# Substitutions in a minibinder against an acyloxyacyl hydrolase

The target is an acyloxyacyl hydrolase from Candidatus Pelagibacteraceae, possibly a single domain of it. Its site is mostly β-strand. The 75-residue binder slots its own strand between two target strands, pairing with both, and lays its second helix against a neighbouring surface.

Target: MFDFSDTTQRTGLFGFQHQNEELFRDSFLGKLSPITGGFITENSAIYVYTGIESELDMGFFKITPSFAPGYYNYGDGKDLGYPLEFKTEVQMTLGSDTTQLGMSYNHISNASLGTKNPGANTYVFNFLKKF

Starting binder: PSSDEIRFSLGREVDSRLSPAQKRLAMRLLFSAVKALRSLSDDDDDEKNRPLRVALAFASILVLQMLMDNDDDDN

Predicted starting complex, target first:
Amino acid sequence: MFDFSDTTQRTGLFGFQHQNEELFRDSFLGKLSPITGGFITENSAIYVYTGIESELDMGFFKITPSFAPGYYNYGDGKDLGYPLEFKTEVQMTLGSDTTQLGMSYNHISNASLGTKNPGANTYVFNFLKKF
Amino acid sequence: PSSDEIRFSLGREVDSRLSPAQKRLAMRLLFSAVKALRSLSDDDDDEKNRPLRVALAFASILVLQMLMDNDDDDN
Repeated sequence: MFDFSDTTQRTGLFGFQHQNEELFRDSFLGKLSPITGGFITENSAIYVYTGIESELDMGFFKITPSFAPGYYNYGDGKDLGYPLEFKTEVQMTLGSDTTQLGMSYNHISNASLGTKNPGANTYVFNFLKKF
Repeated sequence: PSSDEIRFSLGREVDSRLSPAQKRLAMRLLFSAVKALRSLSDDDDDEKNRPLRVALAFASILVLQMLMDNDDDDN
């Protein structure tokens, strides 16, 4: 029952992300807004990133894909094979203009820049607040 | 009005590695998505197609990244 022989590097994480809606660029991929954020895991892995997102208004809810290069330090957590890692995420949210609740799925990998590229997949529950 | 948006997140890593069959399917879907993106780019006057272009582009990136993963933890 308390056997750790099947323990994987699945761990919880806390994240923080900032978006500045005043800084956007209209492109062929839609309106791209900058994001900056990071997360820390229970095993002291740290990932900080900056990139772009595009919010797609579906009416009742919003879908927000994003792409962000970043720097990863695995601490006591999962070794992703290279400190430069690319985070690709799809978020779904609903709520008011000032407060949104949602979930996202992201993939972080070094795109084979390192000698190994195991990658990490994460489900994330998100709370978004405009100030 | 200025809008700084802050996101607080709680998440958990999951093991979502693709089986060999899923990798083959994902590769076929990736090629189809890239082909669709090229077709949508040829019709650049259609505002209706913009959300689809964005969705396909990011989905293609995600699938490509997952396909490029390797797992060398075998004994």

Nothing is measured in a lab: the structures and the effect of each change are computed predictions. Below, binder residues go by position, while names such as H18 always belong to the target.

1. This variant changes D to Q at position 4, D to R at 15, S to I at 16 and N to D at 70. The old residues hydrogen-bond to H18, graze R10, hydrogen-bond to Y105 and pair with N117, respectively. Binding is predicted to get much better, making this the running best. The isoleucine packs on Y105 and N121, and the new aspartate reaches K116. Nonpolar packing and complementary charge may both help, though neither is isolated.

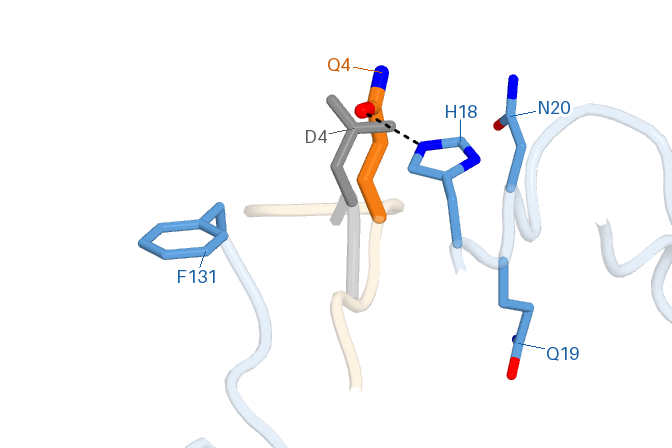
D to Q at position 4 near H18 and F131, with the old side chain gray, the new one orange and target residues blue. Here and below, any dashes link polar atoms that lie close in one sampled model; the text counts only contacts that most of the models share.

2. Next come E to Y at position 5, against L128 and K130; R to W at 53, hydrogen-bonded to the F28 backbone; and D to V at 70, against K116 and N117. The complex is predicted to form less readily. The tyrosine gains hydrogen bonds to Q17 and E53, but the tryptophan finds no lasting contact and the valine keeps only backbone pairing. Those losses probably outweigh the gain.

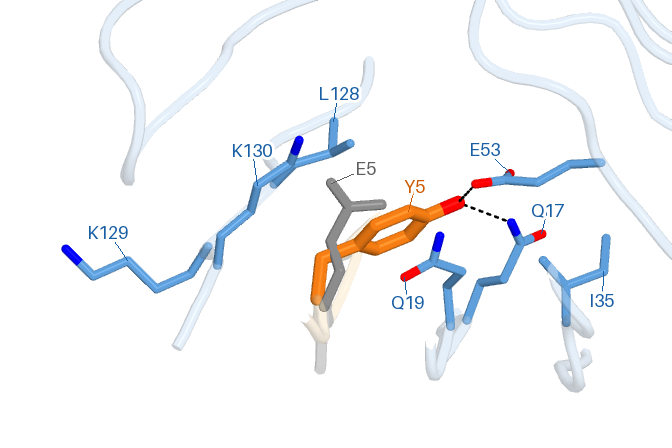
E to Y at position 5, with Q17, Q19 and E53.

3. L to M at position 62, packed on T88, Y105 and H107, accompanies D to S at 69, hydrogen-bonded to H107. The variant is expected to lose affinity. Serine keeps the hydrogen bond, while methionine exchanges H107 for E89. Branched leucine may fill this spot better than a flexible chain.

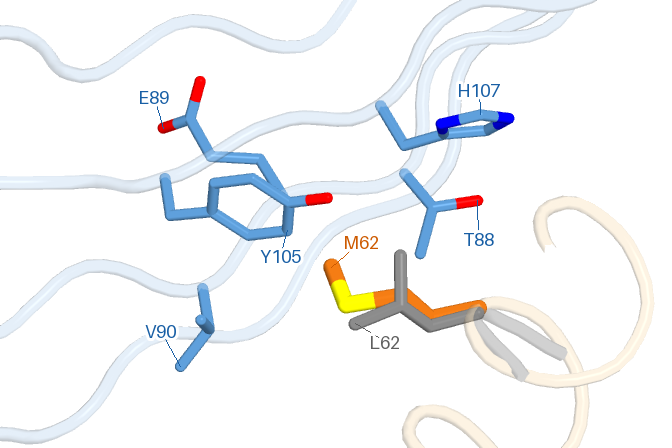
L to M at position 62, with T88, Y105 and H107.

4. The substitutions are V to S at position 14, I to N at 16, A to L at 57 and D to W at 69. The old residues touch N121 and Y123, Y105 and N121, L29 (faintly), and H107, respectively. Predicted binding gets much worse. Leucine and tryptophan add packing, but the H107 hydrogen bond goes, and the newly polar residues release Y123 and Y105. Those rings probably favor nonpolar neighbours.

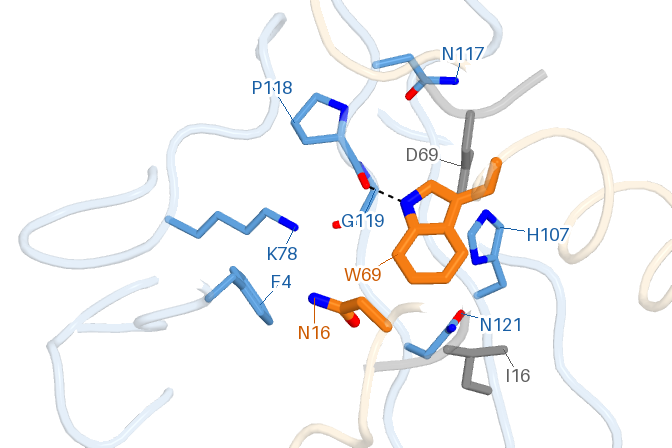
D to W at position 69 and I to N at 16, with H107, G119 and N121.

5. Here R to V at position 7 replaces a residue that salt-bridges E89 and hydrogen-bonds to Q91. With it come R to K at 15, which has no stable partner, and F to V at 58, packed on P65, S66 and F67. The modelled complex forms less readily. Position 7 loses both polar links and position 58 reaches only P65; either could account for the drop.

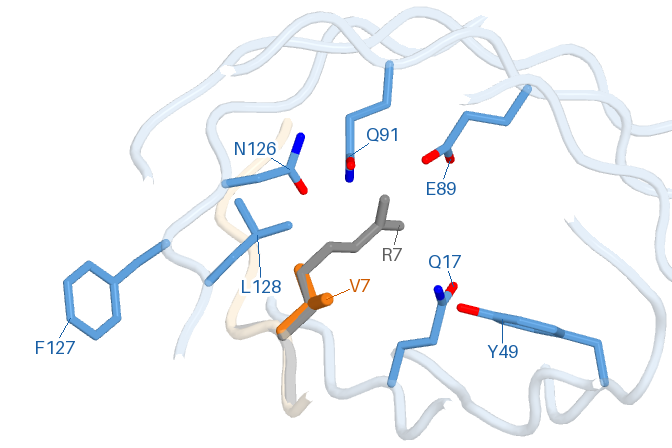
R to V at position 7, with Q17, E89 and Q91.

6. This variant takes S to N at position 9, R to K at 12, A to K at 57 and F to K at 58. The originals contact G15 and N126, R10 and Y123, L29 (faintly), and the F67 patch. Predicted affinity falls sharply. No reliable bound structure emerges, so new contacts cannot be read, but lysines facing a largely nonpolar surface are plausible culprits.

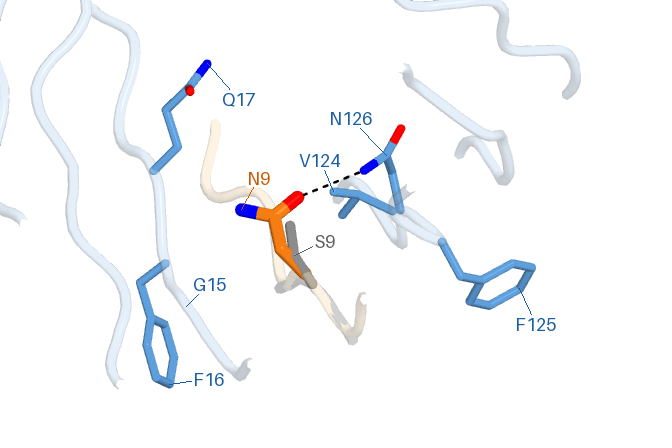
S to N at position 9, with G15 and N126.

7. Now S to K at position 3, paired with E21 and F131, joins V to T at 54, against L29 and L56, and D to N at 69, bonded to H107. Binding is predicted to get better, and this becomes the running best. Threonine, shaped much like valine, keeps the packing and adds a hydrogen bond to the L29 backbone, a plausible gain. Asparagine retains H107, and lysine still pairs with E21.

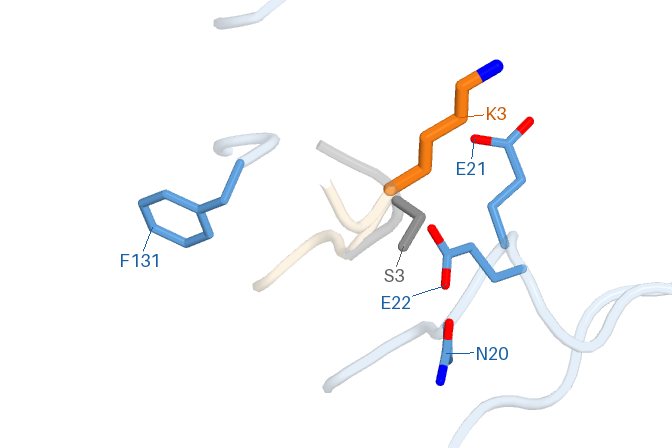
S to K at position 3, with E21, E22 and F131.

8. The changes are S to A at position 2, which brushes E22 and F131; R to N at 12, on R10 and Y123; and F to L at 58, on P65, S66 and F67. The complex is expected to form far less readily. Alanine reaches K130 and asparagine preserves its contacts, but leucine holds only P65. The missing aromatic ring is the likeliest cause.

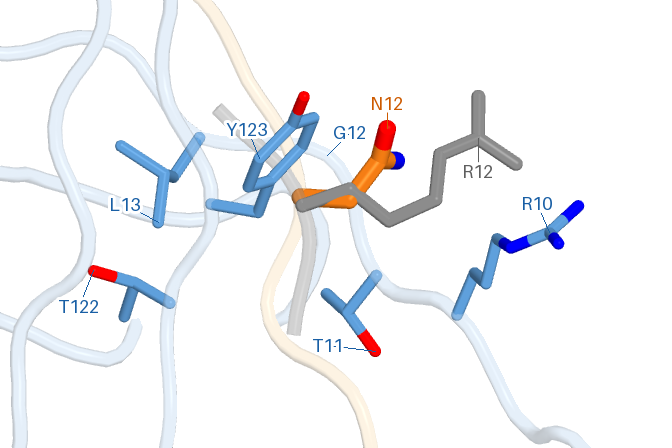
R to N at position 12, with R10 and Y123.

9. L to M at position 10, against F14, comes with R to Q at 53, on F28, and I to S at 61, against F67. The variant is predicted to lose much of its affinity. Its placement is too uncertain to assign contacts. Serine would offer F67 little nonpolar surface, but all three substitutions remain suspects.

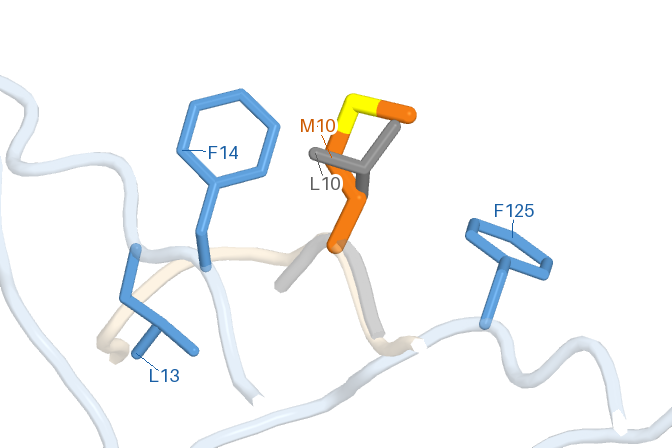
L to M at position 10, with F14 and F125.

10. R to K at position 7, the partner of E89 and Q91, is combined with R to F at 15, near the like-charged K78. Predicted binding stays about where it was, so the running best stands. Lysine keeps the salt bridge and the Q91 hydrogen bond, suggesting that either long cation can serve. Phenylalanine packs on Q9, K78 and A120 without evident net benefit.

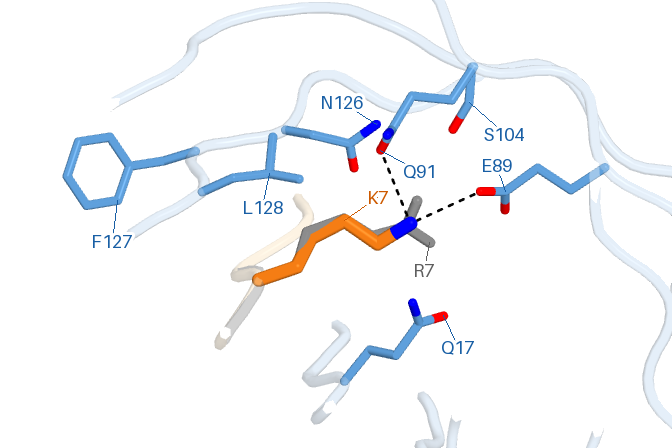
R to K at position 7, with E89 and Q91.

11. This variant has F to I at position 8, L to I at 10, A to L at 33 and R to I at 53. The originals rest on F16, F14, nothing consistently, and F28. The complex is predicted to form less readily. Strand pairing survives, but position 8 shifts from F16 to F14, and position 53 hardly reaches F28. Isoleucine cannot donate arginine's side-chain hydrogen bond, which may matter.

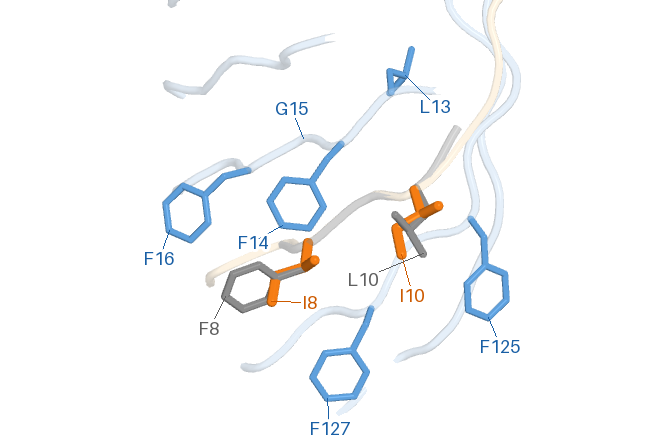
F to I at position 8 and L to I at 10, with F14 and F16.

12. Next are G to L at position 11, paired with L13; R to T at 12, paired with Y123; and R to L at 53, bonded to F28. Expected affinity drops steeply, and no dependable binding arrangement is found. A side chain replacing glycine might crowd the paired strands, though position 53 also gives up its arginine again.

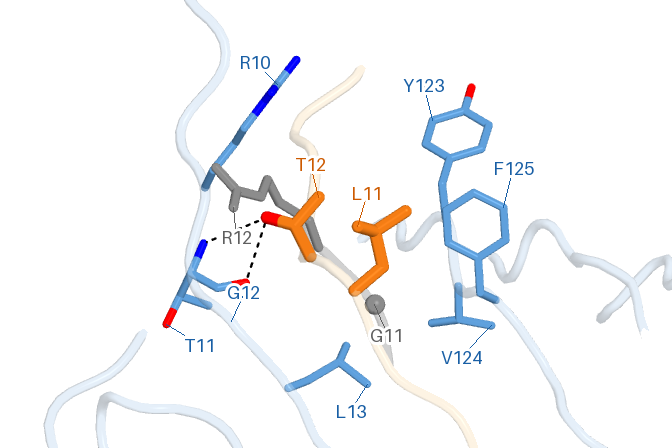
G to L at position 11 and R to T at 12, with L13 and Y123.

13. S to A at position 2 returns, with L to M at 37, R to L at 50 and F to W at 58. The originals graze E22 and F131, graze F28, salt-bridge D26, and pack on P65, S66 and F67. Binding is predicted to get much worse. Tryptophan keeps its patch and adds L29 and S54, but position 50 detaches and the helix's contacts around F28 rearrange. The lost salt bridge or the bulkier ring could be responsible.

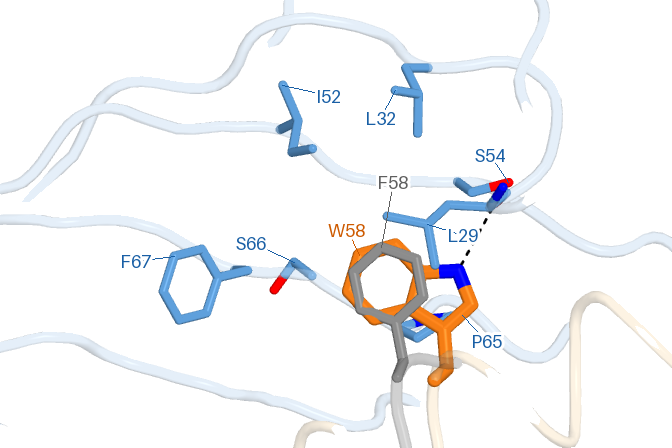
F to W at position 58, with L29, S54, P65 and F67.

14. The strand receives S to G at position 9, R to I at 12 and E to P at 13. The originals touch G15 and N126, R10 and Y123, and T11 and K78. The modelled complex forms about as readily, leaving the running best unchanged. Positions 9 and 12 keep their backbone pairing, while proline drops T11 and K78 and packs on F4. The original side chains therefore seem dispensable.

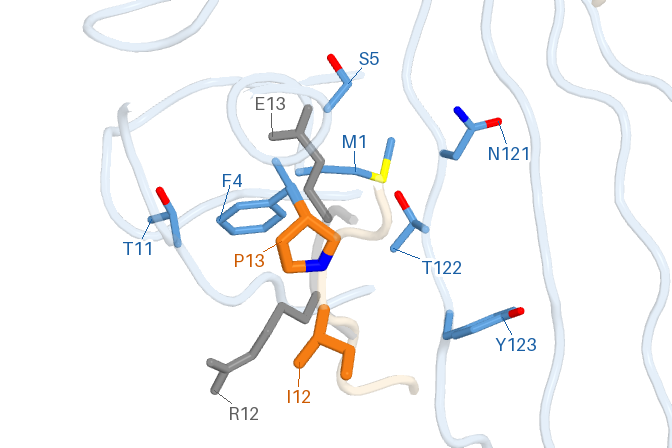
E to P at position 13 and R to I at 12, with F4, T11 and Y123.

15. Here the substitutions are K to N at position 3, V to A at 14, R to L at 15 and I to H at 61. The old residues pair with E21, pack on N121 and Y123, lie near K78, and pack on F67. The variant is expected to lose affinity heavily, with no trustworthy bound structure. Less nonpolar contact at positions 14 and 61 is one possible explanation.

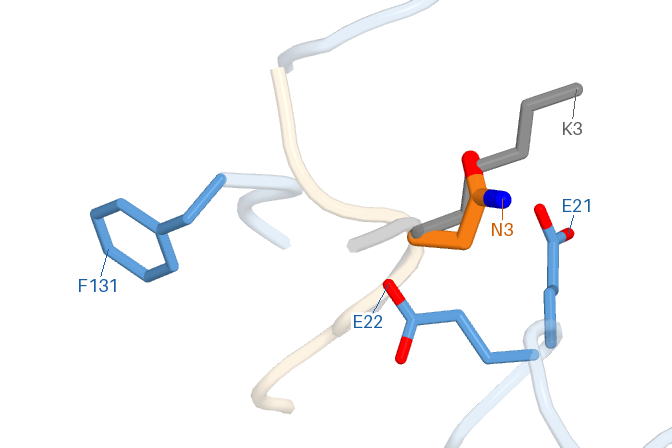
K to N at position 3, with E21 and E22.

16. R to M at position 7, linked to E89 and Q91, accompanies I to P at 16, on Y105 and N121. Predicted binding gets much worse. Methionine preserves arginine's packing but loses its polar links, while positions 16 and 62 both leave Y105. Set against the tolerated lysine, this suggests charge matters at position 7, although proline may share the blame.

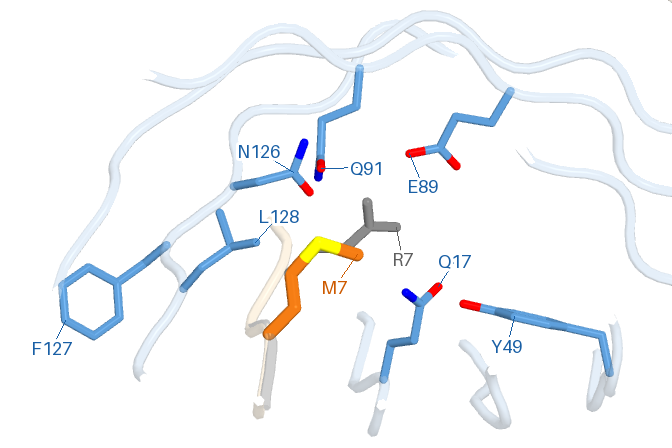
R to M at position 7, with Q17, E89 and Q91.

17. S to Y at position 9, on G15 and N126, joins V to L at 14, on N121 and Y123. The complex is predicted to form about as readily, and neither substitution is kept. Tyrosine spreads across L13, F16, F39 and V124 and hydrogen-bonds to Y49; leucine adds Y105. The contacts do not explain why this brings no gain.

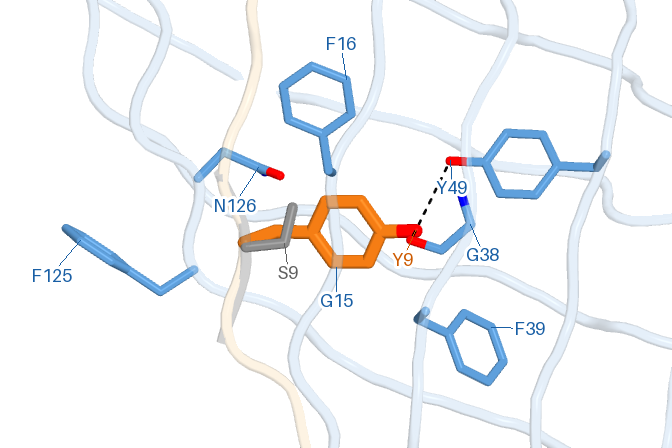
S to Y at position 9, with F16, F39 and Y49.

18. S to P at position 2, barely reaching E22 and F131, comes with E to R at 13, paired with T11 and salt-bridged to K78. The variant is predicted to gain affinity and becomes the running best. Proline packs on K130 and F131. Arginine gives up the salt bridge but packs on R10 and A120 and hydrogen-bonds to T122. Together they may secure both ends of the strand.

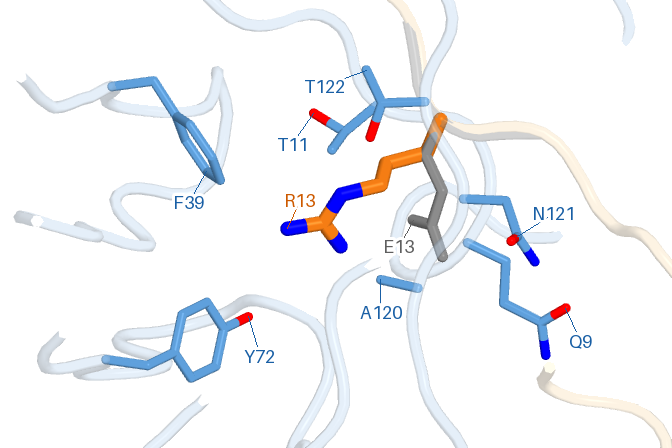
E to R at position 13, with T11, A120 and T122.

The overall best is variant 18, which also carries the substitutions of variants 1 and 7. It is predicted to bind far better than the start, with a confidently modelled interface.

Final binder: PPKQEIRFSLGRRVRIRLSPAQKRLAMRLLFSAVKALRSLSDDDDDEKNRPLRTALAFASILVLQMLMNDDDDDN

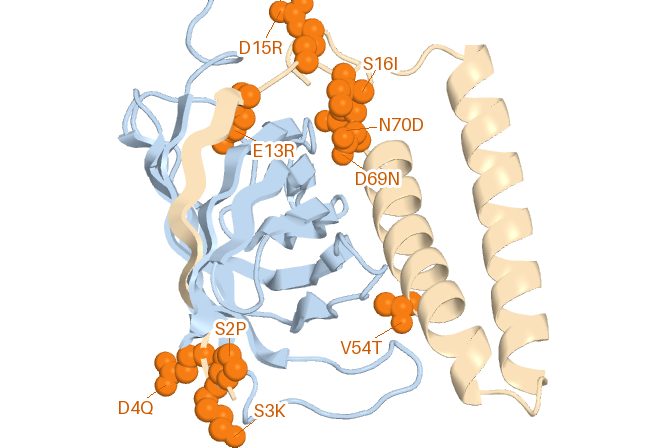
The final complex, with the target pale blue, the binder pale orange and side chains that differ from the start as orange spheres.

The predictions favor a binder strand paired along both edges, from position 3 through 14. They favor R or K at position 7 for E89 and Q91, and nonpolar residues at 14 and 16 for Y123 and Y105. Proline at 2 and arginine at 13 do well together, while positions 9 and 12 accept quite different side chains.

Along the second helix, they favor arginines at 50 and 53 for D26 and the F28 backbone, threonine at 54 for L29, phenylalanine at 58 and isoleucine at 61 for F67, and leucine at 62 for Y105 and H107. Beyond it, asparagine at 69 suits H107 and aspartate at 70 suits K116 and N117.

Since every variant combines substitutions, these assignments are inferences. The predictions argue against removing the charge at position 7, replacing the residues at 53 or 58, putting polar side chains at 14, 16 or 61, and adding bulk merely to make more contacts.